Designing a minibinder against a bacterial OmpA-like domain

Target, a bacterial OmpA-like domain-containing protein: MIDRLTVRVNFDTDKAVIRKADTGELQKAIAFVKKYPGYDISIEGHTDNVGKDKYNQALSERRAAAVKKYLVENGAANADKIKPTGYGKTRPIADNKTAEGKFRNRRVEILILSE

Starting binder, 84 residues: SNPYESYTERELEAIEREFERELARIQERIYNVEDEYHRVKESGKDPARAAALLLRISILKDEYYRVDRRLSLVRKQLAVIRAA

Here is the predicted structure of the unmutated complex.
Amino acid sequence: MIDRLTVRVNFDTDKAVIRKADTGELQKAIAFVKKYPGYDISIEGHTDNVGKDKYNQALSERRAAAVKKYLVENGAANADKIKPTGYGKTRPIADNKTAEGKFRNRRVEILILSE
Amino acid sequence: SNPYESYTERELEAIEREFERELARIQERIYNVEDEYHRVKESGKDPARAAALLLRISILKDEYYRVDRRLSLVRKQLAVIRAA
Repeated sequence: MIDRLTVRVNFDTDKAVIRKADTGELQKAIAFVKKYPGYDISIEGHTDNVGKDKYNQALSERRAAAVKKYLVENGAANADKIKPTGYGKTRPIADNKTAEGKFRNRRVEILILSE
Repeated sequence: SNPYESYTERELEAIEREFERELARIQERIYNVEDEYHRVKESGKDPARAAALLLRISILKDEYYRVDRRLSLVRKQLAVIRAA
């Protein structure tokens, strides 16, 4: 991994549909990815701890796939360079005991990988 | 500001316990509806039912997050009182 961007795509609760309100964050994602032409890209979907493992795993996979689709459709990278992966609730970056921590855990991360 | 600033520590502890119980109840309902959603989704036989279950999960999670924000405020005020 040579670089990372956390994207706060504010999917509606339990959704994986990109909203108009999220286009600002996703323009940052497009600009970020374009700085690294030709690199492999990992997109990680994450949830908070509300809900079961299986449900959250599927949701995080769908969210990562939605961000990939958006980047490809906007010409940021080729689809074959992007691997979306969902991690459900298994990789928190903040304390799930607090509302603020849960908000921070509901995220997508974009990683630029070494060639 | 915090709407719980005028409460005593004892009152806040009671409110904290009530919110914790409410969150546990909502979480159990979420789990039950998610299990039903997976059963219906995987059968493939009733997409309207699956969609209705998704909506129920979304509504329950919104309720969960509203109560969770209130609990966070209660705990913040408890921390203030206990640090003084």

The site combined target loops, including Thr13, Asp14, Asp48 to Lys52 and Arg106, with helical residues such as Lys54, Tyr55, Ala99 and Lys102. The binder's first helix lay along target Gly51 to Tyr55, and its second reached from Tyr55 past Thr13 and Val50 to Ala99. All structures and binding effects here came from a prediction model, not from experiments.

Each trial mutated the binder and was compared with the working design, the best one up to that point.

1. Lys61His changed a second-helix lysine that lay against target Thr13, Asp14 and Val50 and formed a salt bridge with Asp14. The variant was far less likely to bind, by the model, and was dropped. It had no reliable placement on the target. Histidine is shorter and mostly neutral, so it probably could not sustain the salt bridge.

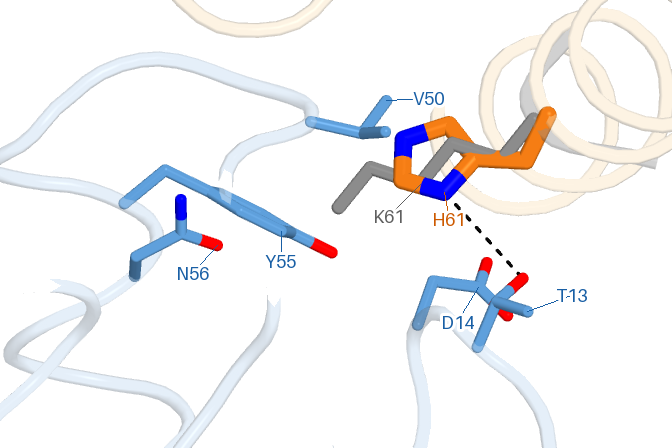
Lys61His near target Thr13, Asp14 and Val50, with the old side chain gray, the new one orange and target residues blue. The close-ups each come from a single predicted structure, whose polar contacts are dashed; a bond that most other predictions lack is treated as absent in the text.

2. Ser58Gly and Tyr64Asp altered the second helix, where Ser58 grazed target Thr13 and Asp14, and Tyr64 covered target Val50. The pair scored far below the working design and was set aside. No dependable complex emerged. Glycine tends to destabilize helices, and aspartate is a poor cover for valine, so either could have been responsible.

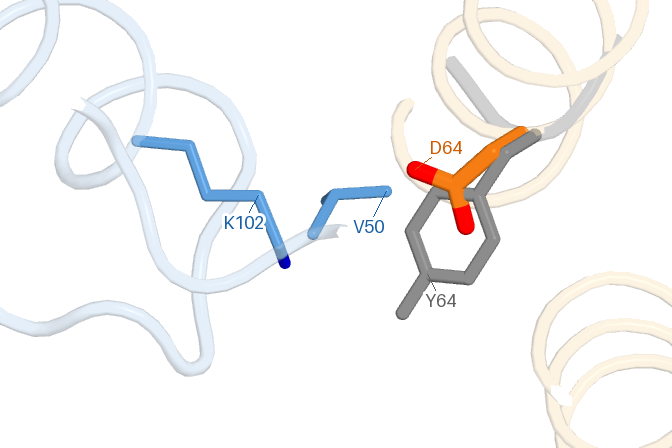
Tyr64Asp overlaid on the earlier pose, beside target Val50 and Lys102.

3. Tyr31Lys, Asp62Asn and Ser72Asp spanned both helices. Tyr31 had rested against target Gly51 and Lys52, Asp62 had hydrogen-bonded to target Thr13, and Ser72 to the backbone of target Ala99. This was a better predicted binder and became the working design. Lys31 and Asn62 kept their predecessors' contacts, while Asp72 met target Thr98 and bonded to the backbone of both Ala99 and Glu100. A carboxylate suits exposed backbone NH groups at the start of a helix, a plausible source of the gain. Binder Gln27 also acquired bonds to the backbone of target Asn49 and Gly51, and this trial could not apportion the credit.

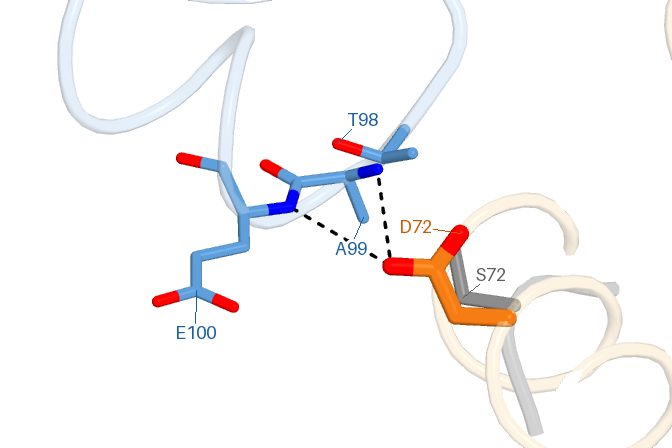
Ser72Asp with target Thr98, Ala99 and Glu100.

4. Glu42Ser, Asn62Tyr and Asp72Pro replaced, respectively, a salt bridge partner of target Lys54, a hydrogen-bond partner of target Thr13, and the group bonded to the target backbone at Ala99 and Glu100. The combination was predicted to be very harmful and was discarded. The model could not place it with confidence. Several polar links were at risk together, and proline may also have distorted the second helix.

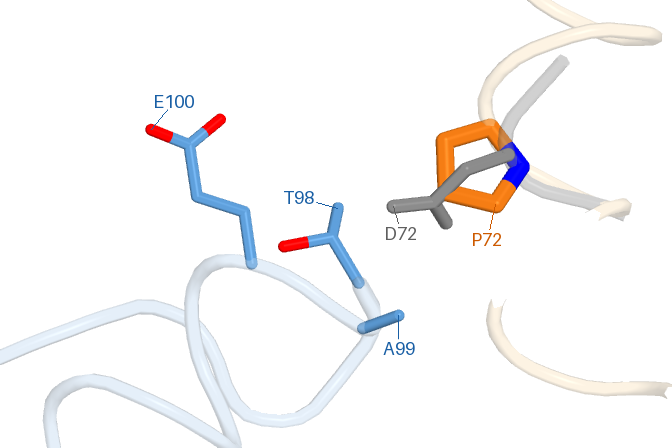
Asp72Pro superimposed on the earlier pose, near target Thr98, Ala99 and Glu100.

5. Glu34Lys and Tyr65Ala changed one residue in each helix. Glu34 had touched target Gly51 and Tyr55 and bonded to the backbone of Lys52; Tyr65 had bonded to target Asp48 and lain against Val50 and Arg106. The result was a much poorer predicted binder and was not kept. Its position on the target was uncertain. Alanine offers neither a ring nor a hydroxyl, and Lys34 may have been repelled by the target's nearby lysines.

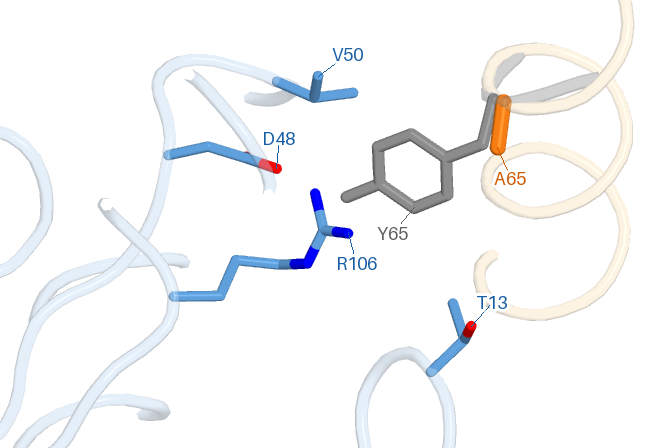
Tyr65Ala in the earlier pose, with target Thr13, Asp48, Val50 and Arg106.

6. Glu34Gln, made alone, swapped the acid beside target Gly51, Lys52 and Tyr55 for an amide. By the model, the variant was more likely to bind, and it was carried forward. Gln34 kept those contacts, including the backbone hydrogen bond, and fitted more closely against target Lys52. A neutral amide may be cheaper to bury than a carboxylate, and it can donate hydrogen bonds as well as accept them.

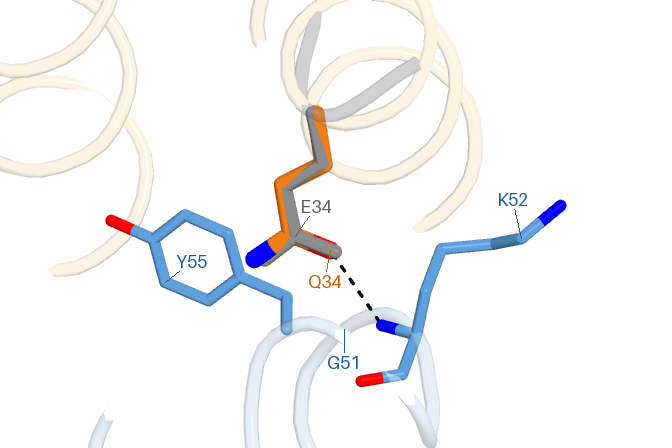
Glu34Gln beside target Gly51, Lys52 and Tyr55.

7. Gln34Lys, His38Val and Arg75Ala each replaced a hydrogen-bonding residue: Gln34 reached the backbone of target Lys52, His38 reached target Lys54, and Arg75 the backbone of target Lys97. Together they scored far below the working design, which stayed in place. No trustworthy arrangement was found. The side chains of valine and alanine cannot form hydrogen bonds, and Lys34 again brought positive charge to a lysine-rich stretch, so the cause may have been shared.

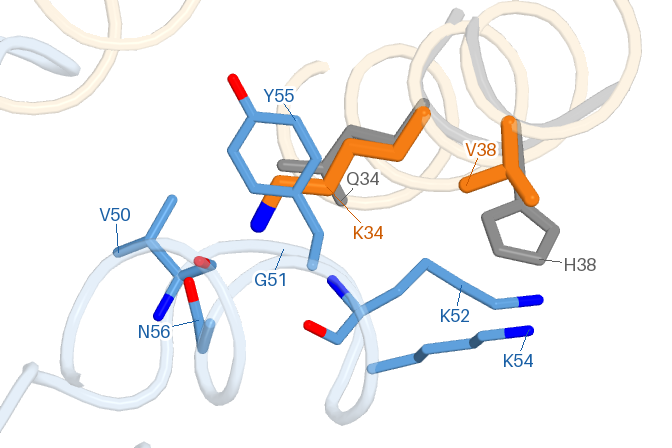
Gln34Lys and His38Val laid onto the earlier pose, near target Lys52, Lys54 and Tyr55.

8. Gln34Arg and Asp72Met changed the residues bonded to the target backbone at Lys52 and at Ala99 and Glu100. The model rated this variant far less likely to bind, and it was abandoned. Its binding geometry was unresolved. Arginine may have been too large or too positive for position 34, while methionine could hardly replace a carboxylate's hydrogen bonds.

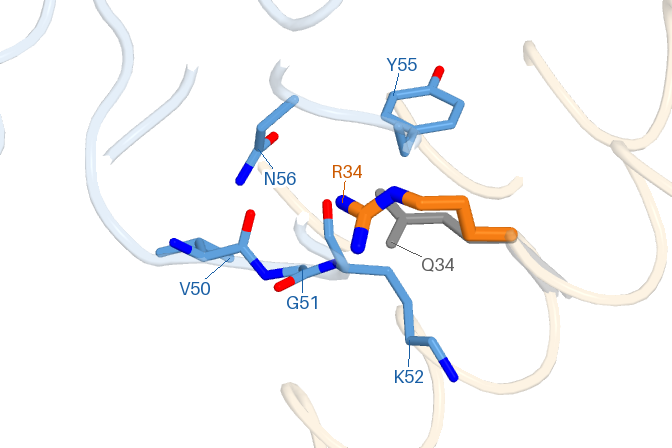
Gln34Arg overlaid on the earlier pose, among target Gly51, Lys52 and Tyr55.

9. Lys31Glu, Tyr65Trp and Arg75Val came together. Lys31 had lain against target Gly51 and Lys52, Tyr65 had bonded to target Asp48 beside Val50 and Arg106, and Arg75 had bonded to the backbone of target Lys97. The set was predicted to be strongly harmful and was rejected. Glu31 kept its neighbors, but Trp65 met target Asp12 and Arg106 while losing Asp48 and Val50, and Val75 made no lasting contact. Binder Gln27 also lost its bond to target Asn49, and binder Lys61 lost touch with target Thr13 and Val50. The bulkier ring may have unsettled the center of the interface.

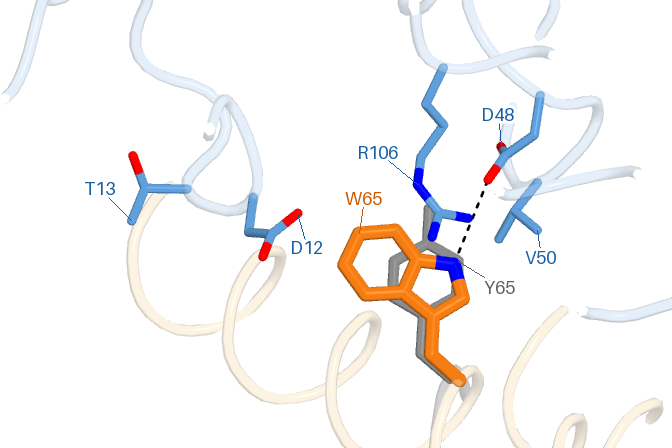
Tyr65Trp with target Asp12, Asp48, Val50 and Arg106.

10. Leu54Asp and Tyr65Lys put charges in place of the leucine against target Tyr55 and the tyrosine spanning target Asp48, Val50 and Arg106. This made a far poorer predicted binder, and the working design stood. The model gave no convincing complex. Aspartate probably suited the aromatic surface badly, and although lysine could in principle pair with target Asp48, it would also approach the positive Arg106.

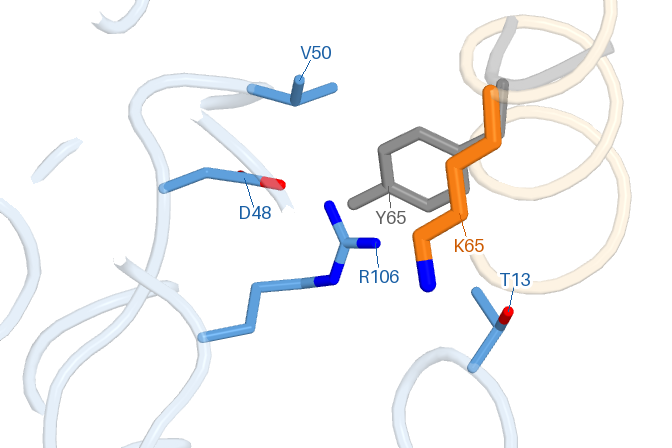
Tyr65Lys superimposed on the earlier pose, near target Asp48, Val50 and Arg106.

11. Ile57Thr, Tyr64Phe and Arg75Lys altered the second helix. Ile57 had touched target Tyr55, Tyr64 had covered target Val50 and Lys102, and Arg75 had bonded to the backbone of target Lys97. The mutations were predicted to be harmless but no real help, and were not adopted. Phe64 and Lys75 preserved the old contacts, suggesting that a ring and a long hydrogen-bond donor were sufficient. Thr57 only brushed target Asp14 and Tyr55, and binder Gln34 lost contact with target Gly51, at little apparent cost.

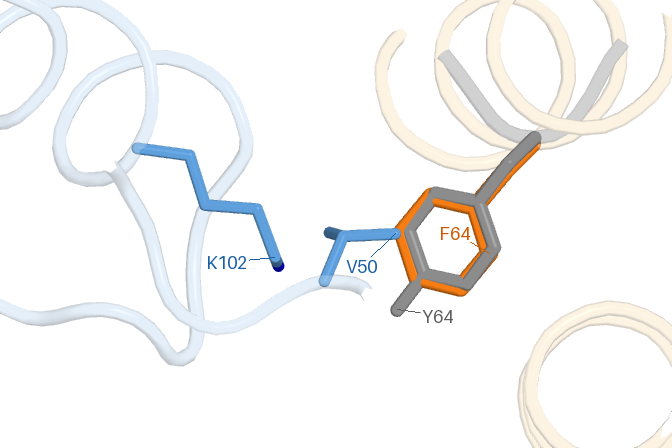
Tyr64Phe beside target Val50 and Lys102.

12. Asp72Ser restored the starting residue where aspartate had touched target Thr98 and bonded to the backbone of Ala99 and Glu100. It scored far below the working design, so Asp72 stayed. The variant could not be reliably positioned. This single mutation showed that the working design depended on Asp72, probably because a small hydroxyl engages that backbone less fully than a carboxylate.

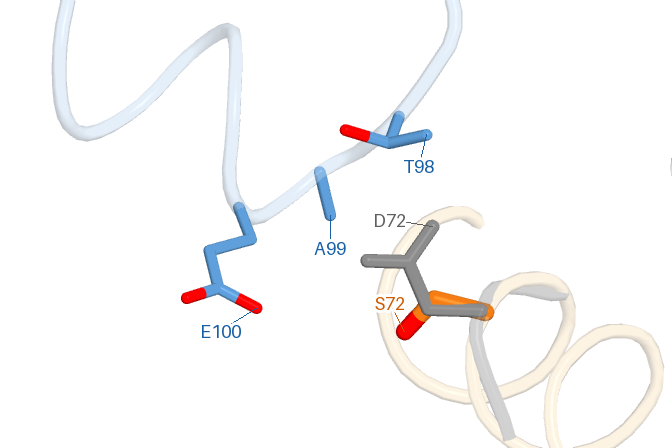
Asp72Ser in the earlier pose, with target Thr98, Ala99 and Glu100.

13. Ile30Met, Asp68Asn and Arg69Lys were combined. Ile30 had grazed target Val50 and Gly51, Asp68 had touched target Ala99 and formed a salt bridge with Lys102, and Arg69 had brushed target Ala99. The variant was much less likely to bind, by the model, and went no further. No clear binding mode appeared. Losing the charge at position 68 was a plausible cause, though it was not tested alone.

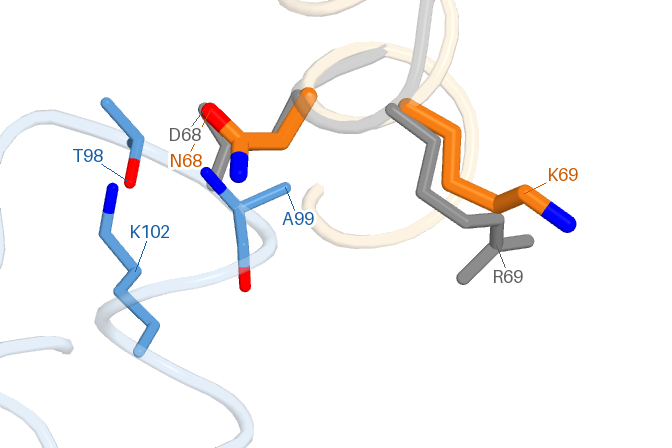
Asp68Asn and Arg69Lys laid onto the earlier pose, near target Thr98, Ala99 and Lys102.

14. Ala24Glu and His38Phe changed the first helix, where Ala24 had no persistent target contact and His38 touched and hydrogen-bonded to target Lys54. The pair scored above the working design and replaced it. Glu24 made no persistent contact either, while Phe38 gave up the hydrogen bond and lay against both target Lys54 and Tyr55. A nonpolar ring suits a lysine's hydrocarbon stem and a neighboring aromatic, although an indirect contribution from Glu24 remained possible.

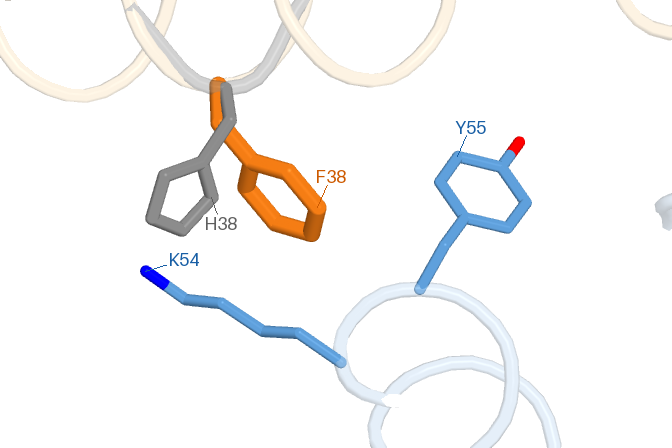
His38Phe with target Lys54 and Tyr55.

15. Lys61His and Tyr65Trp replaced the lysine that touched target Thr13 and paired with Asp14, and the tyrosine contacting target Thr13, Asp48, Val50 and Arg106. The outcome was a poorer predicted binder, which was not retained. His61 touched only target Val50, Trp65 merely grazed target Arg106, and binder Gln27 lost its bond to target Asn49. Losing the links to target Asp14 and Asp48 probably explained the decline.

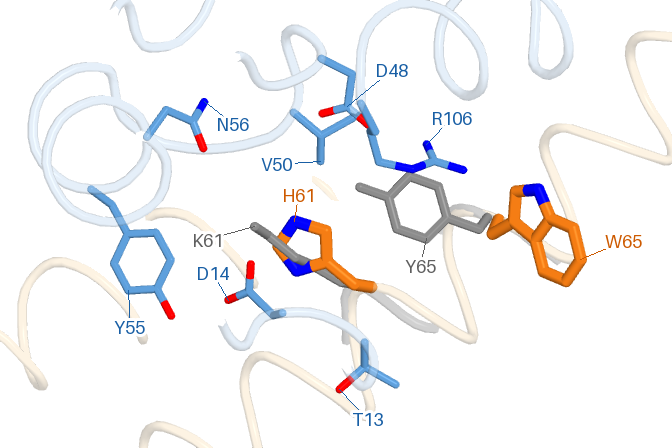
Tyr65Trp and Lys61His among target Thr13, Asp14, Asp48, Val50 and Arg106.

16. Gln27Met, Leu54Val and Tyr65Lys changed the glutamine bonded to the backbone of target Asn49 and Gly51, the leucine against target Tyr55, and the tyrosine bonded to target Asp48. They were predicted to be very harmful and were left out. The model settled on no reliable placement. Methionine lacks the amide, valine has less reach and lysine has no ring, so each may have contributed.

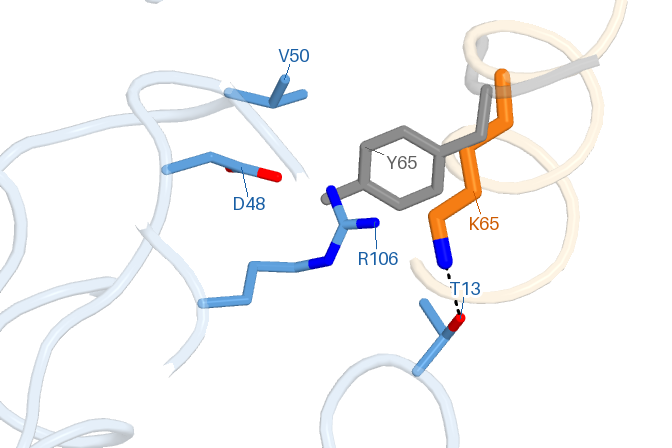
Tyr65Lys with target Thr13, Asp48, Val50 and Arg106.

The best design came from trial 14 and carried Ala24Glu, Tyr31Lys, Glu34Gln, His38Phe, Asp62Asn and Ser72Asp. It was a far better predicted binder than the start, with a confidently modelled interface.

Final binder: SNPYESYTERELEAIEREFERELERIQERIKNVQDEYFRVKESGKDPARAAALLLRISILKNEYYRVDRRLDLVRKQLAVIRAA

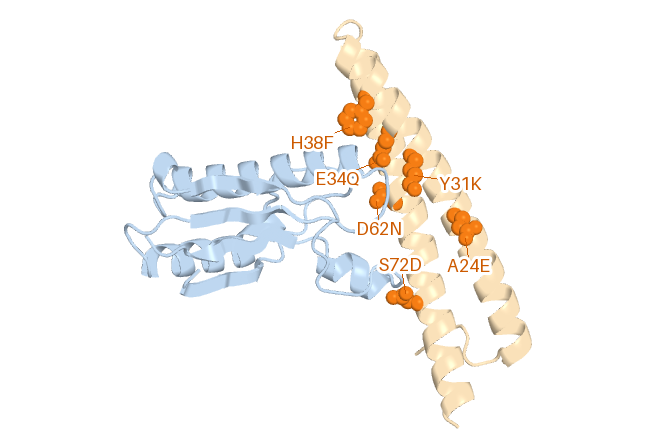
The final complex, with the target pale blue, the binder pale orange and side chains that differ from the start shown as orange spheres.

For this target, the predictions favored polar groups matched to exposed backbone and charges. Single mutations gave the clearest support to binder Gln34 at the backbone of target Lys52, Lys61 opposite target Asp14, and Asp72 at the backbone of target Ala99 and Glu100.

Combined mutations gave less direct support to binder Tyr65 between target Asp48, Val50 and Arg106, an aromatic ring at position 64 over target Val50, and nonpolar Phe38 and Leu54 around target Tyr55. They also favored keeping binder Gln27 at the backbone of target Asn49 and Gly51, and the acids Glu42 and Asp68 opposite target Lys54 and Lys102. Binder Asp35 paired with target Lys52 but was never varied.

The predictions tolerated Thr57, Phe64 and Lys75 together in the binder. They argued against histidine at position 61 and against serine, proline or methionine at 72. Variants with a positive residue at 34, aspartate at 54 or 64, or alanine, lysine or tryptophan at 65 also fared poorly in the model, though always alongside other mutations.